Target, a globin from Staphylococcaceae: MTSPYEAIGQEKLYAVIDRFYDYVKADDRINHLFPAELNETARKQKQFLTQFLGGPSLYTEEHGHPMLRMRHLPFQITPAARDAWLENMHRALDDFEIDEPVKNYIFERLSLTATHMVNTE

Starting antibody Fv, with VH and VL each numbered sequentially: VH: EVQLVQSGAEVKKPGESLKISCKGSGYTNDYFLVGWVRQMPGKGLEWMGIIFFSWLSTRYSPSFQGQVTISADKSITTAYLQWSSLKASDTAMYYCARRPLISSDVSKFLWGQGTLVTVSS VL: DIVMTQTPLSSPVTLGQPASISCRSSQSLVDEYEPTLLSWLQQRPGQPPRLLIYEVSKRDSGVPDRFSGSGAGTDFTLKISRVEAEDVGVYYCMQSYEYPHTFGGGTKVEIK

Structure prediction before any mutation:
Amino acid sequence: MTSPYEAIGQEKLYAVIDRFYDYVKADDRINHLFPAELNETARKQKQFLTQFLGGPSLYTEEHGHPMLRMRHLPFQITPAARDAWLENMHRALDDFEIDEPVKNYIFERLSLTATHMVNTE
Amino acid sequence: EVQLVQSGAEVKKPGESLKISCKGSGYTNDYFLVGWVRQMPGKGLEWMGIIFFSWLSTRYSPSFQGQVTISADKSITTAYLQWSSLKASDTAMYYCARRPLISSDVSKFLWGQGTLVTVSS
Amino acid sequence: DIVMTQTPLSSPVTLGQPASISCRSSQSLVDEYEPTLLSWLQQRPGQPPRLLIYEVSKRDSGVPDRFSGSGAGTDFTLKISRVEAEDVGVYYCMQSYEYPHTFGGGTKVEIK
């Protein structure tokens, strides 16, 4: 069985993530939740999304169990921040040629995960 | 409030074409999917396929692949289910169901009222 | 495809008494990063399906608290603590964990 990671491929996934952070940096709705320099943030996101989509356990091997909800507790993650995050990710995915079933699957899963990170009214 | 209104009941003969609709209202964005569900007389529910509205991409359940066409018109927030050549076995109630992807309600399907399709010689 | 198996097929119940409906999936619906996408729907006679329970145990808005869902992995249960006349209908479990999404075969609840 082909995982979503195998279907999109590492090169394209990393390009999507780099493009995503270009959009985030420019988006005042959400950029305050991130450090001014996004290199390390993007590196961690590449590791996490690789693992999230069925690739190697790169995030867990370096950082331990993701524990996403616990790791987001120090930040005010509002519905507006979730919306901005997902809109920017949708835009980044749309910038690249990805098989439509794979692209839809990735976004649908991220939609569910991002919604569960909301911790502020 | 979000609502789904389906087109009216249809009485057709075998071999005729048909396109039924599911019009949504009250949406604030295009980030959702719409699915079609068949209920044959006296039987249970079965998913036929879905369309991802923002990218207009479709995914069919295996038994319905090649049997129907799912499409949408974003300008009027309407999804469609279409047959090129109806069979008597297509007699059923057809429901549309919507799930948002950028929303607090990402796990929830909202259901249309149904469209009864009767195919008889 | 994930097969969803419901039992019983029919549940005749005395008014005011509890009802319990079981749903079993052919594979685990657990994902490390996502909620378990198991829903319960009610279909009253002549009406479209109505969402009752999502994410295993969360009641949709306007659903009375006599409806409750529970379970994990492959085994899920819908309970009605005190059946009322308006609860007559067919109840379906549904997984939306993977494509194609699939329903259980349905359980008819009726007053005896």

All structures and changes in binding described here are computational predictions, and none has been checked by measurement.

## Candidate 1: VH V106A

VH V106A is less likely to bind than the starting sequence, by the model. In CDR-H3, the valine rests against target L112 and T115, whereas the alanine variant cannot be placed reliably on the target. Losing two methyl groups probably leaves this patch poorly covered. The starting design remains the parent sequence.

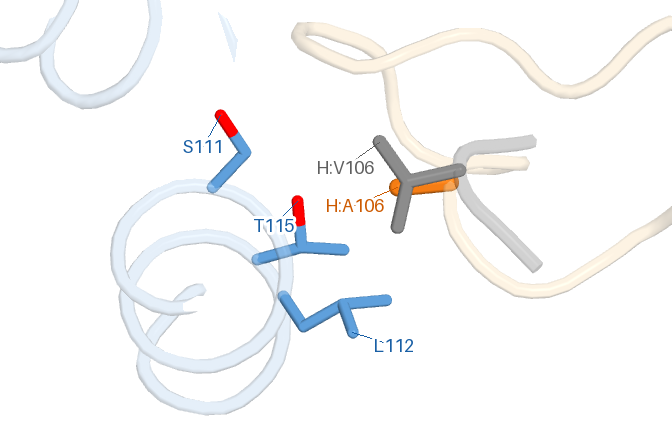
VH V106A beside target S111, L112 and T115, with the old side chain gray, the new one orange and target residues blue. Throughout, dashed lines are the polar contacts of just the one model drawn; the description keeps to bonds found in a majority of the models.

## Candidate 2: VH L101I

The model rates VH L101I less likely to bind, and the swap is dropped. This CDR-H3 leucine lies against target F107, E108 and S111 and forms a backbone hydrogen bond with S111. Isoleucine yields no dependable complex. The two residues are equal in size, so branching next to the backbone may disturb the fit.

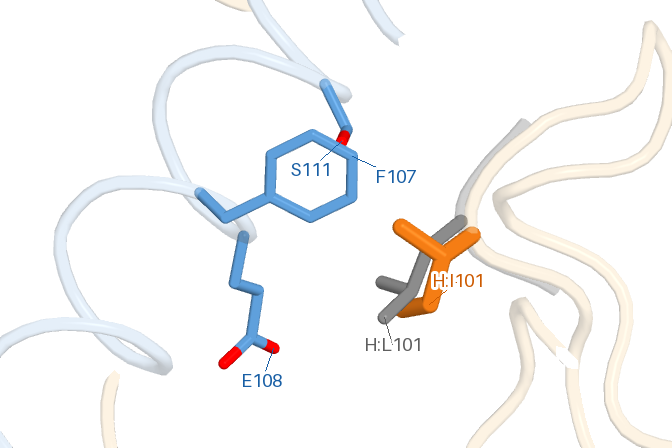
VH L101I with target F107, E108 and S111.

## Candidate 3: VH S103H + VL L37I

With VH S103H + VL L37I, predicted binding becomes less likely. In the parent sequence, VH S103 in CDR-H3 makes a backbone hydrogen bond to target R82, and VL L37 in CDR-L1 touches target L112. The variant's placement is too uncertain to show new contacts, and the loss cannot be assigned to either swap. Neither is kept.

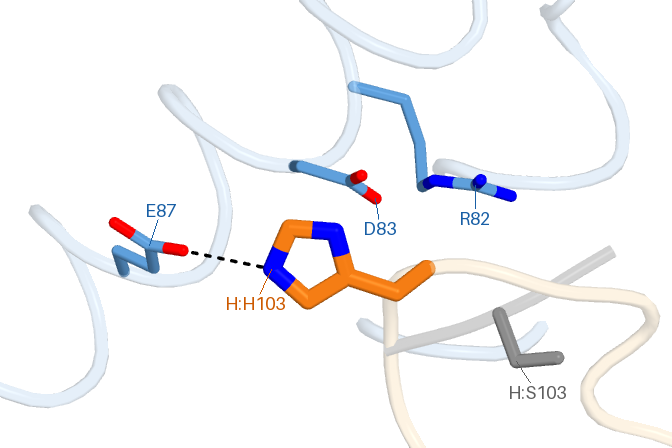
VH S103H with target R82, D83 and E87.

## Candidate 4: VH S104D

VH S104D is far more likely to bind, by the model. The CDR-H3 serine only grazes target R82 and T115, while aspartate forms a salt bridge with R82. Placing a short acidic side chain beside this positive charge probably explains the gain. Elsewhere, VH S57 shifts from packing against target E100 to hydrogen bonding with it. This candidate becomes the parent sequence.

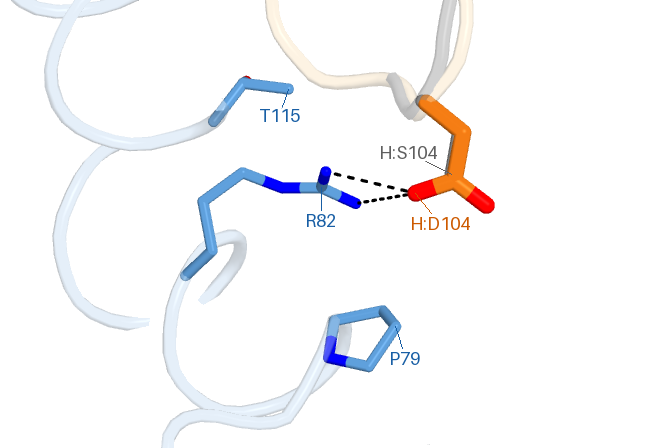
VH S104D with target P79, R82 and T115.

## Candidate 5: VH V106L

The model finds VH V106L far less likely to bind, so valine stays. Its packing against target L112 and T115 gives way to a complex that cannot be modelled with confidence. Since both the smaller alanine and the larger leucine fare worse, the site appears to need valine's size and shape as well as its hydrophobicity.

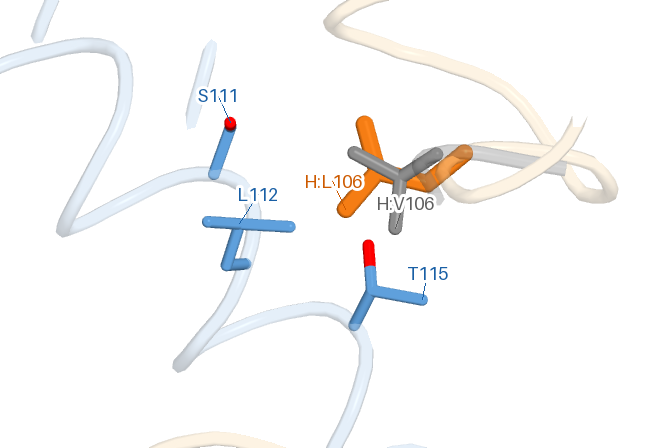
VH V106L with target S111, L112 and T115.

## Candidate 6: VH F32Y + VL Y97K

Together, VH F32Y + VL Y97K make binding more likely in the model. Neither position, in CDR-H1 and CDR-L3 respectively, touches the target consistently before or after the swap. VH S57 regains packing against target E100, but the contacts do not clearly explain the gain, and neither swap can be credited alone. Both enter the parent sequence.

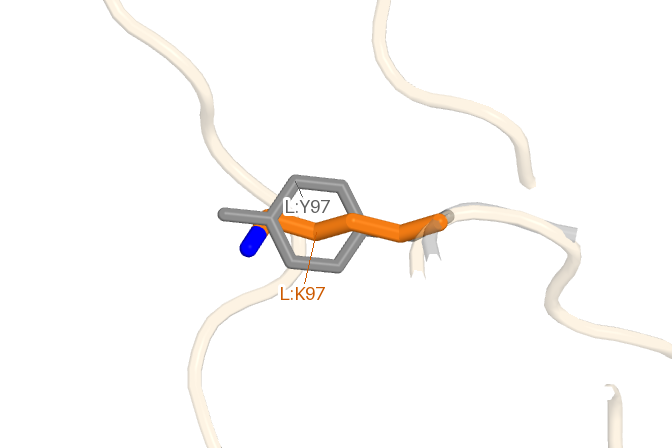
VL Y97K, with no target residue near enough to draw.

## Candidate 7: VL E34I

By the model, VL E34I is more likely to bind, and it is carried forward. The CDR-L1 glutamate contacts target R109 and L112, with a salt bridge to R109. Isoleucine keeps only the L112 contact. Nearby, VL P35 gains packing against target H116, and VL Y33 loses it with target P66. A nonpolar neighbour may suit L112 better, and the salt bridge may be expendable because VL D31 also pairs with R109.

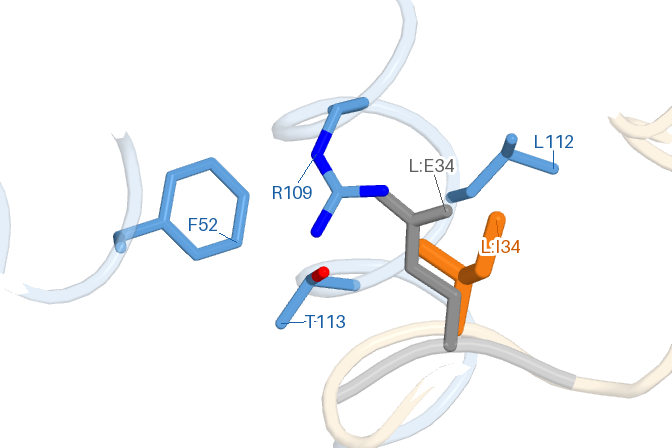
VL E34I with target F52, R109, L112 and T113.

## Candidate 8: VH I102T

Binding is predicted to be less likely with VH I102T. The CDR-H3 isoleucine spans target D83, L86, E87 and F107, but threonine reaches only L86. The smaller, more polar side chain probably covers too little of this helical surface. The parent sequence keeps isoleucine.

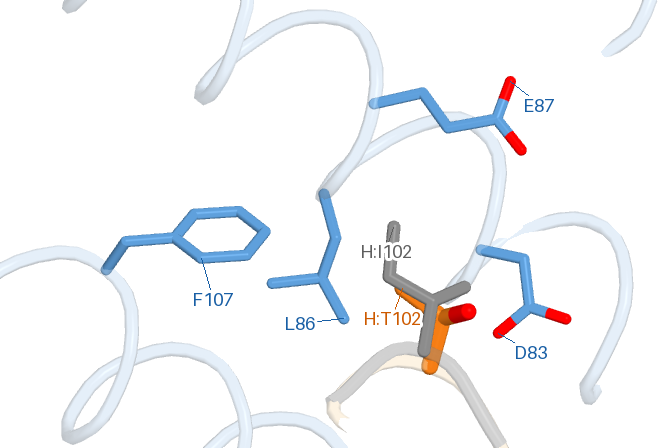
VH I102T with target D83, L86, E87 and F107.

## Candidate 9: VL Y33F

VL Y33F is about as likely to bind as the parent sequence, by the model. Either ring in CDR-L1 sits against target F48, F52 and M67, and the backbone hydrogen bond to target T113 persists. Phenylalanine trades the hydrogen bond to target Q51 for packing against Q51 and P66, suggesting that the hydroxyl is dispensable. Tyrosine is retained.

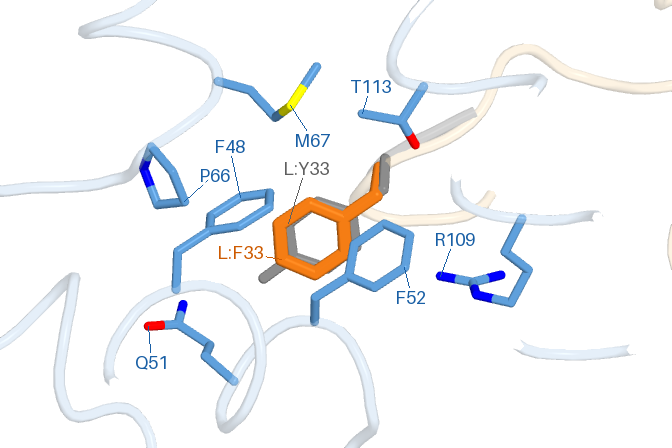
VL Y33F with target residues including F48, Q51, F52, P66 and M67.

## Candidate 10: VH S103Y

VH S103Y leaves the predicted likelihood of binding essentially unchanged. Serine makes backbone hydrogen bonds to target R82 and T115. Tyrosine instead lies against target D83 and E87, with a backbone hydrogen bond to D83 and a hydrogen bond to E87. Meanwhile, VH D104 loses its salt bridge to R82, so gains and losses may cancel. The swap is not adopted.

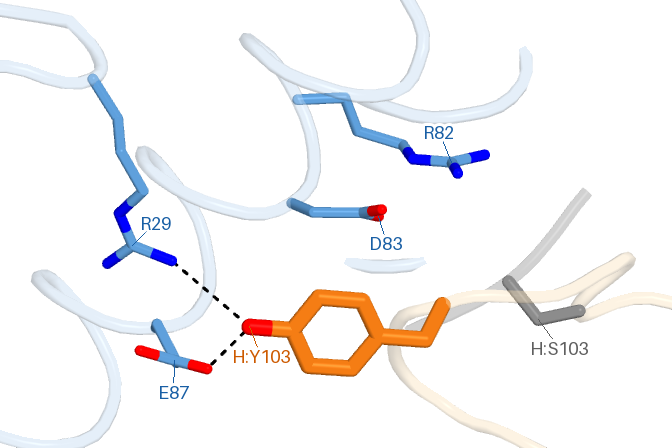
VH S103Y with target R29, R82, D83 and E87.

## Candidate 11: VL I34E + VL Y99L

The model rates VL I34E + VL Y99L far less likely to bind, and both are discarded. In the parent sequence, VL I34 touches target L112, while VL Y99 in CDR-L3 packs against target E108 and hydrogen bonds to it. No reliable arrangement emerges for the variant. Reversing the favourable E34I swap probably accounts for part of the drop. Losing the tyrosine may add to it, although Y99L is not tested alone against the parent sequence.

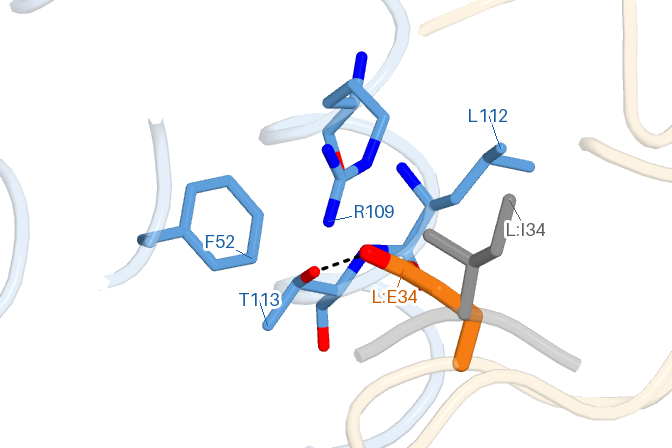
VL I34E with target F52, R109, L112 and T113.

## Candidate 12: VH R99K + VH I102T

VH R99K + VH I102T is less likely to bind, by the model. In CDR-H3, lysine preserves arginine's salt bridge to target E108 but not its packing, and threonine again touches only target L86. Hydrogen bonds also disappear from VH S57 to target E100 and from VH S103 to target R82 and T115. Because I102T is unfavourable by itself, the effect of lysine is unresolved. The parent sequence stands.

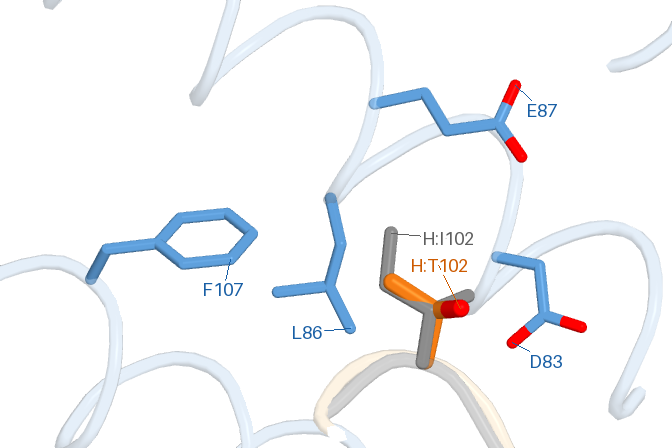
VH I102T, one of the paired swaps, with target D83, L86, E87 and F107.

## Candidate 13: VH F52M + VL E32A

With VH F52M + VL E32A, modelled binding is about as likely as before. In CDR-H2, methionine keeps phenylalanine's contacts with target N104 and E108 and adds F107. In CDR-L1, alanine gives up glutamate's hydrogen bond and packing with target H65 and only brushes target M67. Target E108 gains contact with VH L33 but loses its salt bridge and packing with VH R99 and its hydrogen bond with VL Y99. The new packing may offset these losses. Neither swap is kept.

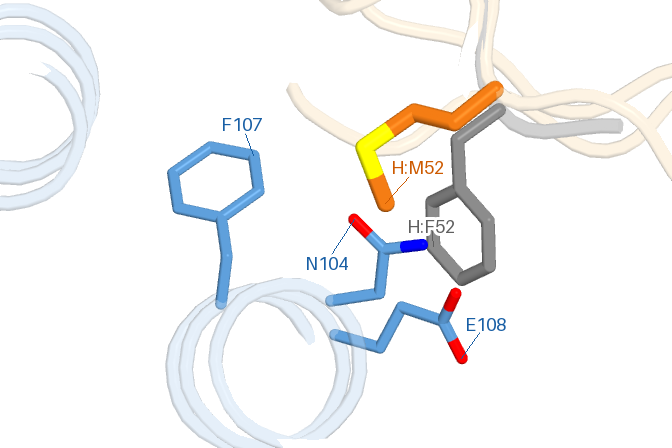
VH F52M with target N104, F107 and E108.

## Candidate 14: VH F52D

The model finds VH F52D about equally likely to bind, and phenylalanine stays. Packing against target N104 and E108 is replaced by a negative charge close to the acidic E108. VH R99 loses its contacts with E108, and VH S57 its hydrogen bond to target E100. However, VH R59 now forms a salt bridge with E108 and VH L101 packs against it, which may compensate.

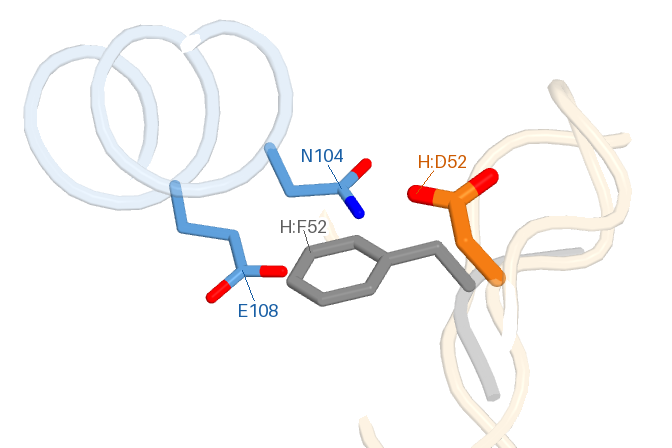
VH F52D with target N104 and E108.

## Candidate 15: VL V30L

VL V30L makes no clear difference to the predicted likelihood of binding. Neither side chain at this CDR-L1 position holds a lasting contact with the target, which is consistent with a neutral swap. The parent sequence is unchanged.

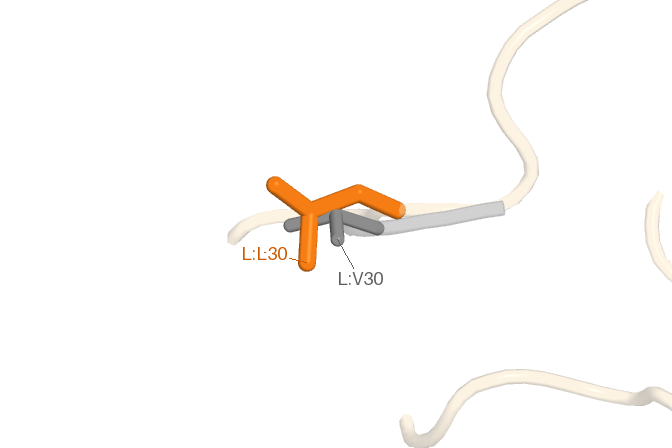
VL V30L, with no target residue near enough to draw.

## Resulting design and target preferences

The best design is candidate 7, which carries VH F32Y + VH S104D + VL E34I + VL Y97K. By the model, it is far more likely to bind than the starting design, and its interface is predicted with confidence.

Its sequence is: VH: EVQLVQSGAEVKKPGESLKISCKGSGYTNDYYLVGWVRQMPGKGLEWMGIIFFSWLSTRYSPSFQGQVTISADKSITTAYLQWSSLKASDTAMYYCARRPLISDDVSKFLWGQGTLVTVSS VL: DIVMTQTPLSSPVTLGQPASISCRSSQSLVDEYIPTLLSWLQQRPGQPPRLLIYEVSKRDSGVPDRFSGSGAGTDFTLKISRVEAEDVGVYYCMQSKEYPHTFGGGTKVEIK

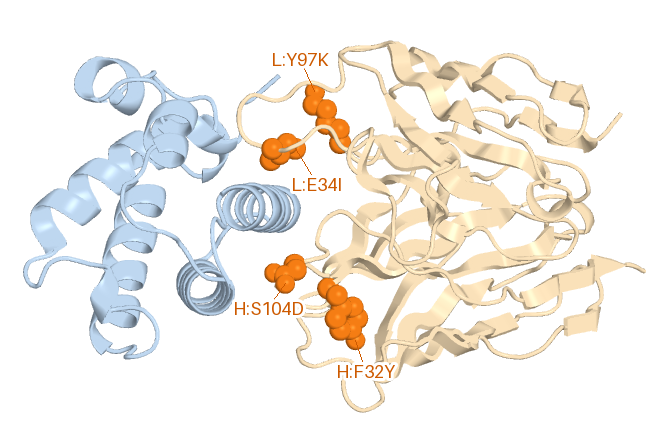
The whole final complex, with the target pale blue, the binder pale orange and side chains that differ from the start as orange spheres.

The predictions favour closely fitted nonpolar side chains in CDR-H3: VH L101 against target F107, VH I102 across target L86 and F107, and VH V106 against target L112 and T115. They also favour aspartate at VH 104 facing target R82, and isoleucine over glutamate at VL 34 beside target L112. VH Y32 and VL K97 are supported only as a pair.

Aromatic rings extend the modelled interface. Tyrosine or phenylalanine at VL 33 covers target F48, F52 and M67, and VL Y99 is probably worth keeping beside target E108. VH Y31 and VH W55 both meet target H90 and F107, although no swap tests them. VH 52 and VH 103 tolerate some substitutions, with nearby contacts rearranging.

The predictions argue against shrinking or enlarging VH V106, moving the branch of VH L101, or making VH I102 smaller and polar. At these positions, even modest swaps reduce the computed likelihood of binding.